# Nanobody mutations at a mixed nonpolar and charged site on a DUF488 protein

A binder at this site has to cover nonpolar side chains while accommodating the acidic and basic groups around them. The target is a DUF488 domain-containing protein from Bacillales, and the site spans strands, helices and loops. Every structure and binding effect described here comes from computation, not from experiment.

Target sequence: MELYTTGYEGELIDQWVEKLRDAGVTVLVDIRERAISRKKGFSKTALRNQLEANDISYLHYRDLGSPSEIRKKLMRDKDYISFFEQYNQHLNDQEEKLRELATILEHEKACLMCFEKNHRQCHRSAVVERLEKIYPGEVRVEHL

Starting nanobody (VHH) sequence: EVQLVESGGGLVQAGGSLRLSCVASGIKLRFHLMAWYRQPPGNERDWVATIFARVLWYADSVKGRFTVSRDNAKNTLYLQMNSLEPEDTATYYCWDEFLDIWGQGTLVTVSS

Co-folded model of the target and the binder:
Amino acid sequence: MELYTTGYEGELIDQWVEKLRDAGVTVLVDIRERAISRKKGFSKTALRNQLEANDISYLHYRDLGSPSEIRKKLMRDKDYISFFEQYNQHLNDQEEKLRELATILEHEKACLMCFEKNHRQCHRSAVVERLEKIYPGEVRVEHL
Amino acid sequence: EVQLVESGGGLVQAGGSLRLSCVASGIKLRFHLMAWYRQPPGNERDWVATIFARVLWYADSVKGRFTVSRDNAKNTLYLQMNSLEPEDTATYYCWDEFLDIWGQGTLVTVSS
């Protein structure tokens, strides 16, 4: 299974979508708890329209988002160890969604999307690690 | 304006087949997660099948008997129902996940 990840921090929508198309991404999986952004083009409806214009399907997996309570705590204290501990507890309840994602990866080149530029500071890295645990040796990841 | 219109329901004998259609306007089905649900008389809506991109999912109760498919040129979602049983009697609905909208439904009655 090939899995891509990306953030949109510091990016413009046109160039960001072109990056996905050039990588051959066919499905964008939005793992933000809320698909809303002040950055032009990155709220749910606008984002979907841009992706569809480039033959990329869009899916919002809000249950894979980092809960706002732990995200707000991280913003105050910058404690990534605690953040990932709490987010991984959240993921324990998401096995069905993670298996749905794995099924998509069997047929599509999918990319997980969240805000942060650095994937090591984003819950998308925890999703990747959990998929690697559930499907050992089967997941190949590229951070765009 | 977005609309989903189901058709193809009717009365069929047990063991028979029926093909349901859901015609969409105002969206391109090929990019959306679409599903079929059914509501048996006096019961809640039950999930039947889902299609997203090239991925298909089926409820255990219909797996091997029902096939969901899509015709992008006609912007139409299909449900092919084979080996029908009286327990398949229900109003069948198509659903668009992104907009959370439903069609009006089409009634399927399977007689024993």
């Amino acid at each position: 299974m090939e899995l891509y990840t990306t953030g949109y921090e510091g990016e413009l929508i046109d160039q960001w979508v072109e990056k996905l198309r050039d990588a051959g991404v066919t499905v964008l999986v939005d793992i933000r708890e809320r698909a809303i952004s002040r950055k032009k083009g990155f709220s749910k409806t606008a984002l979907r329209n841009q992706l569809e214009a480039n033959d990329i399907s869009y899916l919002h997996y809000r249950d894979l988002g980092s809960p706002s309570e732990i995200r707000k705590k991280l913003m105050r204290d910058k404690d990534y160890i605690s953040f990932f501990e709490q987010y991984n507890q959240h993921l324990n309840d998401q096995e069905e969604k993670l298996r749905e994602l794995a099924t998509i990866l069997e047929h599509e080149k999918a990319c997980l999307m969240c805000f942060e530029k650095n994937h090591r500071q984003c819950h998308r890295s925890a999703v990747v690690e959990r998929l690697e645990k559930i499907y050992p040796g089967e997941v190949r990841v590229e951070h765009l | 304006e977005v609309q989903l219109v189901e058709s193809g329901g009717g009365l069929v004998q047990a063991g028979g087949s029926l093909r349901l259609s859901c015609v969409a306007s105002g969206i391109k089905l090929r990019f959306h997660l679409m599903a079929w649900y059914r509501q048996p008389p006096g019961n809640e809506r039950d999930w039947v099948a889902t299609i997203f991109a090239r991925v298909l999912w089926y409820a255990d109760s219909v797996k091997g008997r029902f096939t969901v498919s899509r015709d992008n040129a006609k912007n139409t979602l299909y449900l092919q129902m084979n080996s029908l049983e009286p327990e398949d009697t229900a109003t069948y609905y198509c659903w668009d996940e992104f907009l959370d909208i439903w069609g009006q439904g089409t009634l399927v009655t399977v007689s024993s």

Numbering is sequential along each chain and follows no antibody scheme. In the starting model, the binder's CDR1 pairs R30 with target D55 and rests F31 against target E52, D55, I56 and S57. CDR2 covers a nonpolar patch formed by target V27, L59 and I104, and CDR3 reaches the helix bearing target K44 and R48. All mutations are in the binder, and each mutant is built on and compared with the running best, initially the starting design.

## F52L

F52L in CDR2 is predicted to diminish binding. The phenylalanine lies across target V27, S57 and L59, whereas leucine reaches only target I104, and binder F31 and R54 also lose some contact. The smaller side chain probably covers the strands less well.

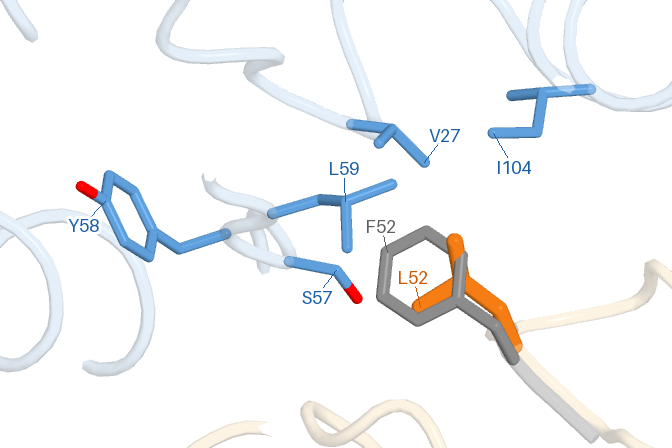
F52L near target V27, S57, L59 and I104, with the old side chain in gray, the new in orange and target residues in blue. The close-ups each come from a single predicted structure, whose polar contacts are dashed; the text goes by what most predictions agree on, which may be fewer bonds.

## F98H

F98H in CDR3 leaves predicted binding about the same, and is not retained. Phenylalanine rests on target K44 and R48, while histidine only grazes target R48, Y58 and L59, suggesting that this packing contributes little.

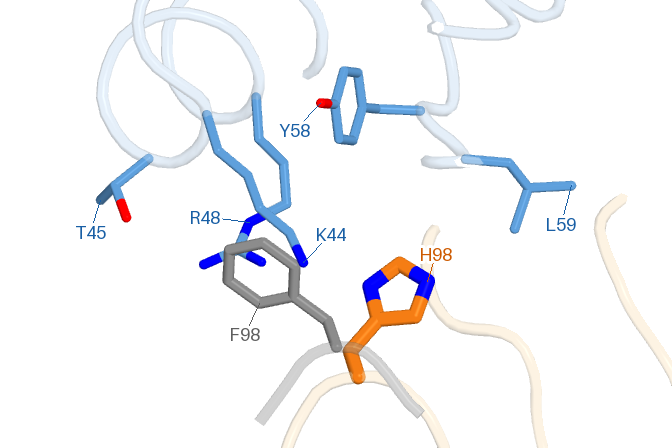
F98H with target K44, R48, Y58 and L59.

## F52L and A53T

Together, the CDR2 mutations F52L and A53T are computed to be strongly unfavorable. The original residues touch the target's strands and E108, respectively, but the mutant has no reliable bound model. The loss exceeds that of F52L alone, implicating threonine at least in this combination.

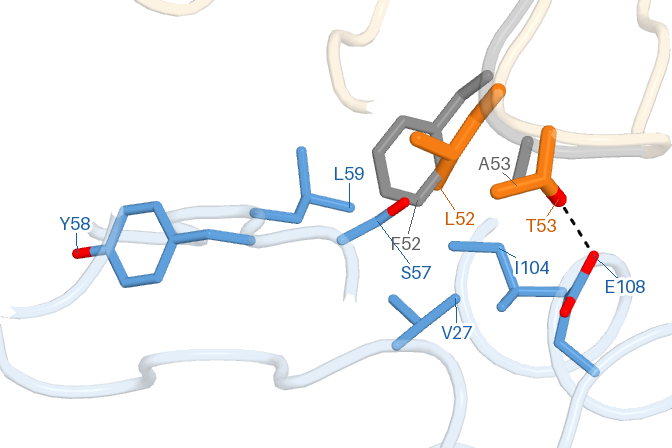
F52L and A53T with target V27, S57, L59 and E108.

## R54F

R54F in CDR2 is predicted to diminish binding sharply. Arginine forms a salt bridge with target E108 and hydrogen-bonds to the backbone of target H107. A phenyl ring can do neither, which plausibly explains why no convincing complex emerges.

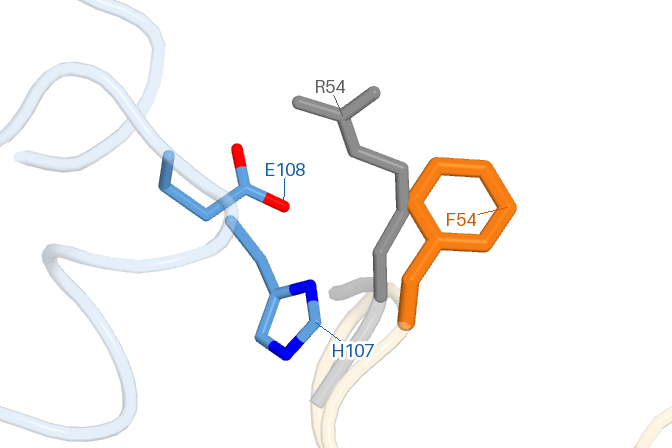
R54F with target H107 and E108.

## H32D and E97W

Pairing H32D in CDR1 with E97W in CDR3 is computed to be highly unfavorable. Binder H32 only brushes target R48 and E52, and binder E97 scarcely meets target L59. The mutant cannot be placed with confidence, and these light contacts do not explain why.

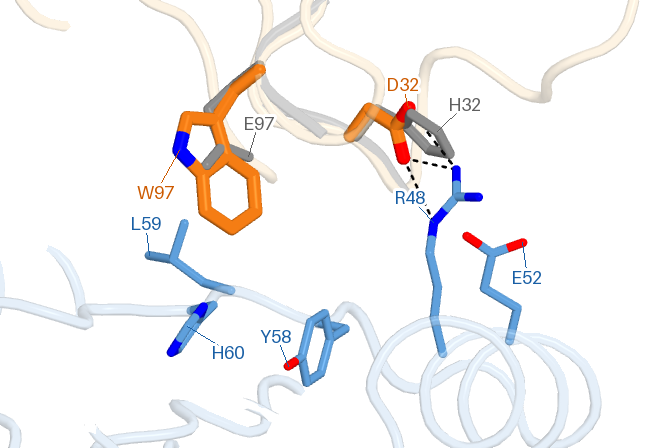
H32D and E97W with target R48, E52 and L59.

## R54Q and V55H

A large drop in binding is predicted for R54Q with V55H, both in CDR2. Glutamine removes the charge facing target E108, and histidine replaces a valine nestled against target T103, I104 and H107. The bound arrangement is uncertain, and either change could be responsible.

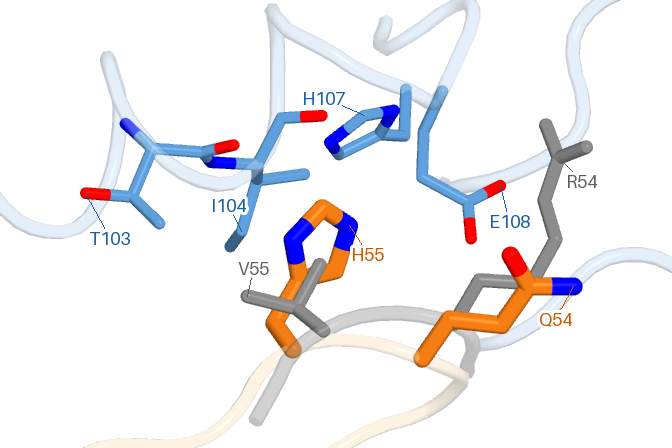
R54Q and V55H with target T103, I104, H107 and E108.

## F52K and R54H

The CDR2 pair F52K and R54H is predicted to diminish binding greatly, with no dependable model of the complex. Lysine puts a charge where the ring met target V27 and L59, and histidine is a short, mostly neutral substitute opposite target E108. Both may contribute.

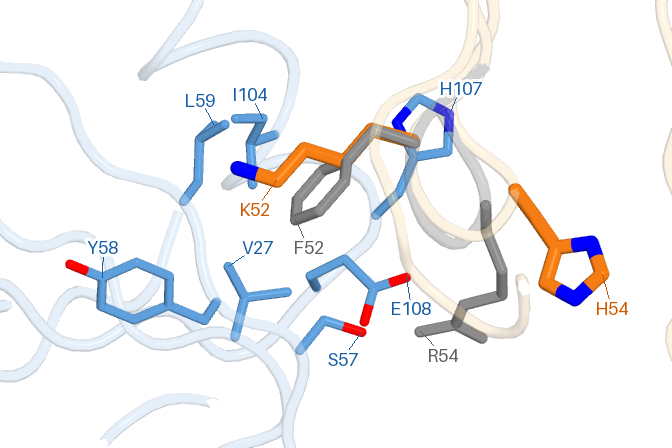
F52K and R54H, laid onto the earlier design's pose, with target V27, L59, H107 and E108.

## L29V and E97R

L29V in CDR1 with E97R in CDR3 is predicted to boost binding, and this mutant becomes the running best. Neither residue at position 29 makes steady contact. Whereas binder E97 only skimmed target L59, arginine forms a salt bridge with target E100 and a hydrogen bond to the backbone of target H60. Binder W57 also gains contact with target E100, while binder V55 loses target T103. Charge reversal near a target glutamate is a plausible cause, although neither mutation is tested alone.

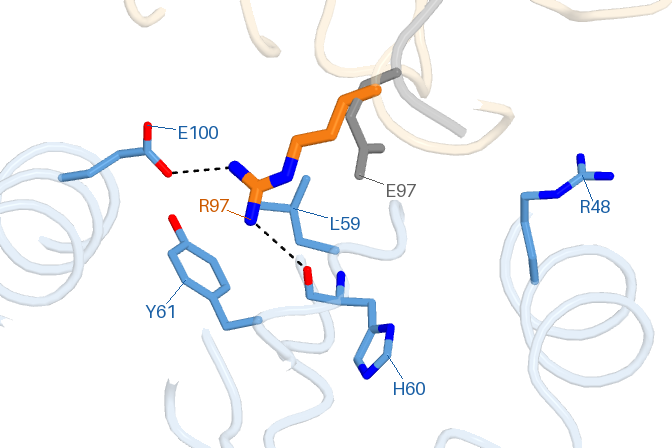
E97R with target L59, H60, Y61 and E100.

## L33Y and A53L

Combining L33Y in CDR1 with A53L in CDR2 is computed to be favorable, and both are carried forward. Tyrosine keeps the leucine's contact with target L59 and extends to target E100, with which it forms a hydrogen bond. Binder L53 retains the contact with target E108 and adds target S57, which also gains a hydrogen bond from the backbone of binder F31. The larger side chains appear to fill out the interface, but their shares are unresolved.

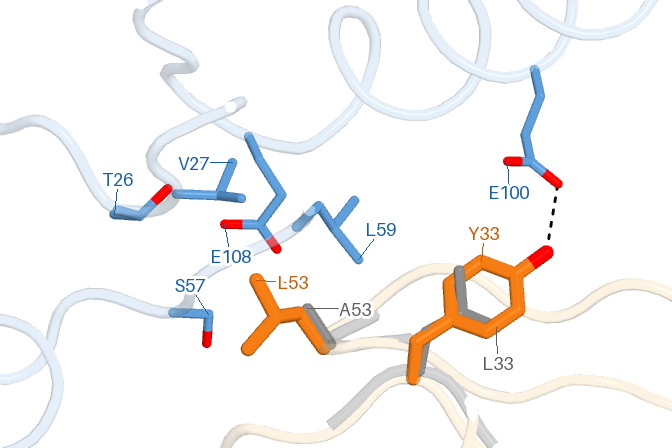
L33Y and A53L with target S57, L59, E100 and E108.

## L99F

L99F in CDR3 is predicted to boost binding and joins the running best. Leucine has no lasting contact, whereas phenylalanine settles against target R48. Aromatic rings can associate well with arginine, which may account for the gain.

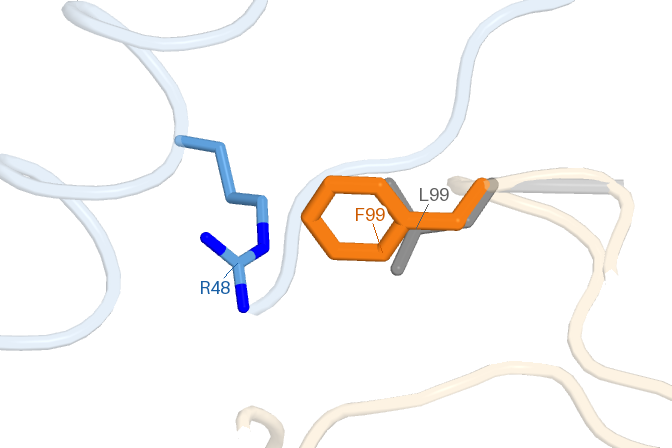
L99F with target R48.

## Y33T

For Y33T in CDR1, the computed effect is strongly unfavorable. Threonine loses the hydrogen bond to target E100 and makes only glancing contact with target L59, while binder L53, W57 and R97 each lose some packing. Its hydroxyl probably sits on too short a side chain to stand in for tyrosine's.

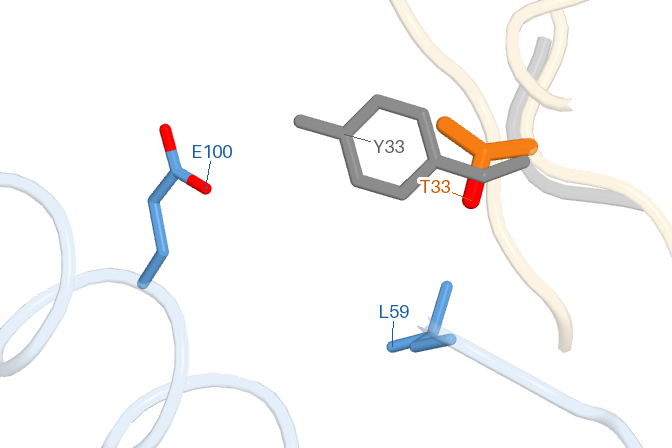
Y33T with target L59 and E100.

## R54V and V55Y

R54V with V55Y in CDR2 is predicted to diminish binding substantially. Binder Y55 adds hydrogen bonds to the backbone of target T103, I104 and H107, but binder V54 keeps none of the arginine's contacts with target H107 and E108. The new bonds apparently cannot offset that loss, although the effect of tyrosine alone is unknown.

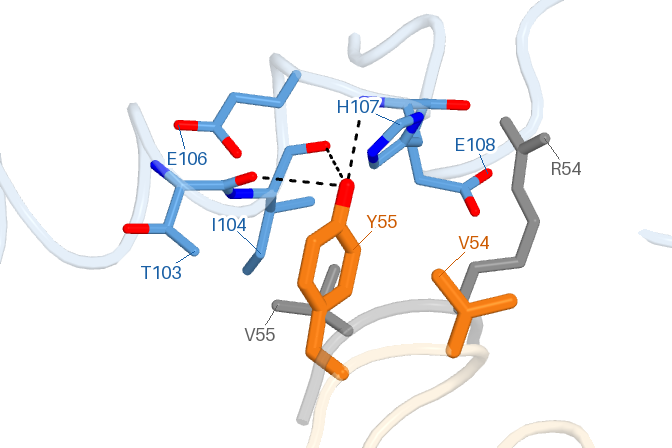
R54V and V55Y with target T103, I104, H107 and E108.

## Y33K and F52H

Y33K in CDR1 with F52H in CDR2 is computed to be very unfavorable. Lysine forms a salt bridge with target E100 and a hydrogen bond to target Y61, but binder R97 loses its own bridge to that glutamate. Histidine gains a hydrogen bond to target S57 and gives up target I104. Competition between the positive charges and poorer nonpolar coverage are both possible causes.

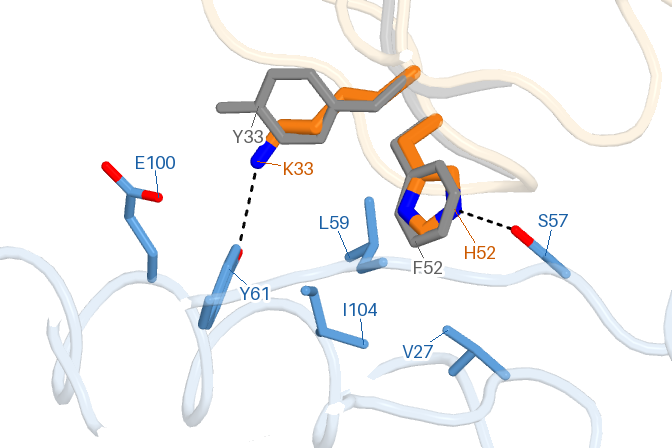
Y33K and F52H with target S57, L59, Y61, E100 and I104.

## V55T and R97K

Predicted binding is essentially unchanged by V55T in CDR2 with R97K in CDR3, and the running best stands. Threonine touches target T103 in place of I104 and H107. Lysine keeps target L59, loses the bonds to target H60 and E100, and approaches the like charge of the target's own K97. The contacts do not explain this tolerance, which cautions against treating the arginine's salt bridge as essential.

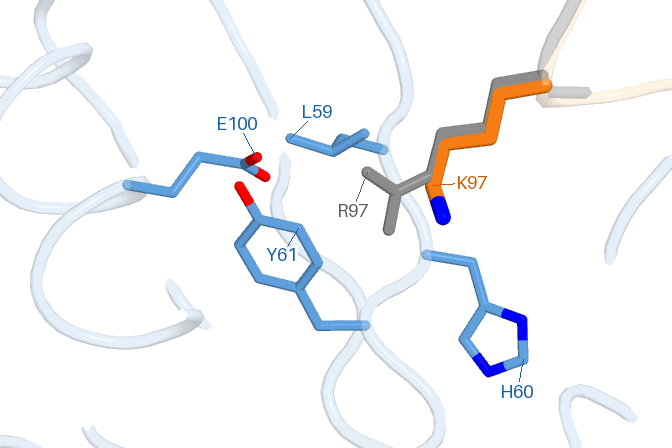
R97K with target L59, H60, Y61 and E100.

## F52L in the Y33, L53 background

In this background, F52L is computed to be roughly neutral and is not adopted. Leucine again loses target V27, S57 and L59 while touching I104. Binder L53 gains target T26, and binder V55 regains target T103. The larger residues now at binder positions 33 and 53 may cover enough of the strands to make the ring less important.

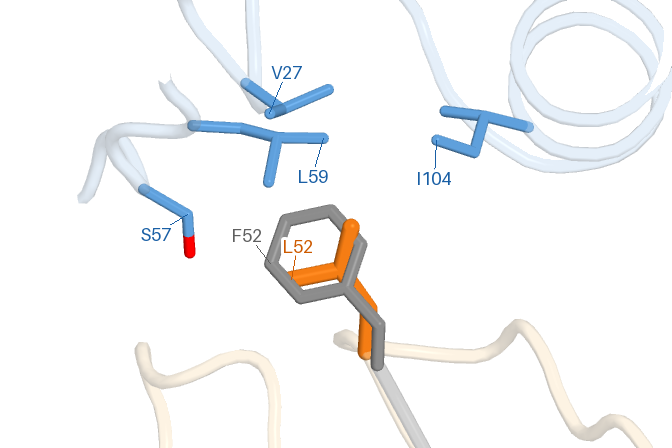
F52L with target V27, S57, L59 and I104.

## F31P and R54I

F31P in CDR1 with R54I in CDR2 is predicted to diminish binding severely, leaving no trustworthy bound model. Proline lacks both the ring that lay on target E52, D55 and S57 and a backbone NH for hydrogen bonding. Isoleucine cannot pair with target E108, so either mutation could contribute.

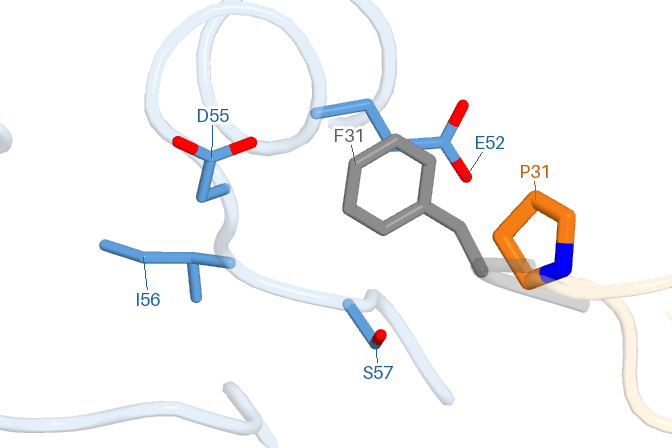
F31P with target E52, D55, I56 and S57.

## Y33I

Y33I in CDR1 is computed to be unfavorable. Isoleucine keeps target L59 but loses target E100, and binder H32 loses a hydrogen bond to target R48. The predicted penalty is smaller than for threonine, suggesting that nonpolar bulk supplies part of what tyrosine offers.

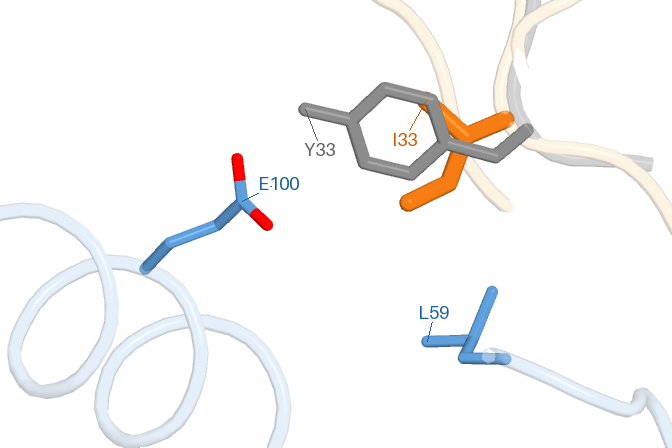
Y33I with target L59 and E100.

## Y33E and F98D

Y33E in CDR1 with F98D in CDR3 is predicted to diminish binding markedly. Aspartate trades the ring's packing against target K44, R48 and Y58 for a salt bridge with R48. Glutamate places a negative charge beside target E100, where tyrosine formed a hydrogen bond. Repulsion probably contributes, although the mutations are not separated.

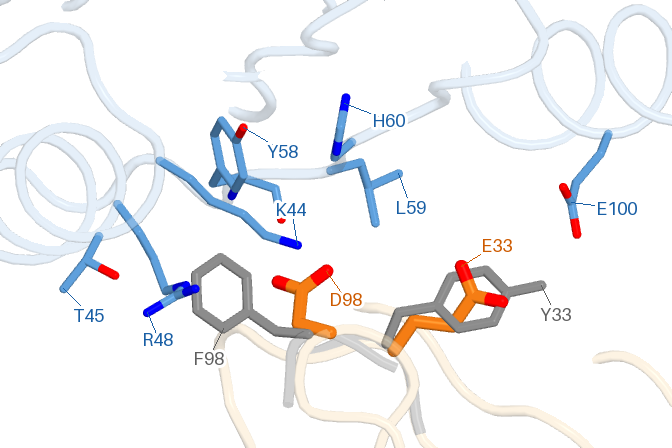
Y33E and F98D with target K44, R48, Y58, L59 and E100.

## The final design

The best design overall carries L29V, L33Y, A53L, E97R and L99F. It is predicted to bind far better than the starting nanobody, and its interface is modelled with confidence.

Final sequence: EVQLVESGGGLVQAGGSLRLSCVASGIKVRFHYMAWYRQPPGNERDWVATIFLRVLWYADSVKGRFTVSRDNAKNTLYLQMNSLEPEDTATYYCWDRFFDIWGQGTLVTVSS

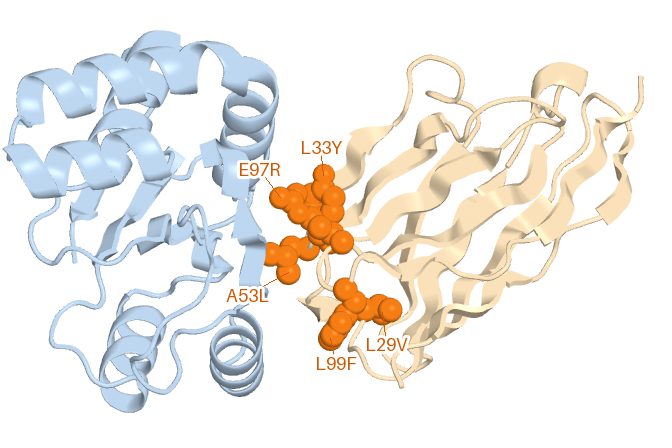
The final complex, with the target in pale blue, the binder in pale orange and side chains that differ from the start as orange spheres.

## What the predictions favor at this site

The predictions favor arginine at binder position 54, facing target H107 and E108, and tyrosine at 33, spanning target L59 and E100. Single substitutions support both choices, as they support phenylalanine at binder position 99 against target R48. A basic residue at binder position 97 and leucine at 53 also appear suitable, although their evidence comes from paired mutations.

Binder F52, V55 and W57 cover the patch around target V27, L59 and I104, while binder R30, F31 and H32 engage the surface from target R48 to S57. There is some latitude: position 98 accepts histidine, 52 accepts leucine in the later background, and threonine at 55 is tolerated alongside lysine at 97.

The predictions argue against replacing binder R54, shortening Y33, or placing an acid next to target E100. New hydrogen bonds or salt bridges do not ensure better predicted binding when established contacts are lost in exchange.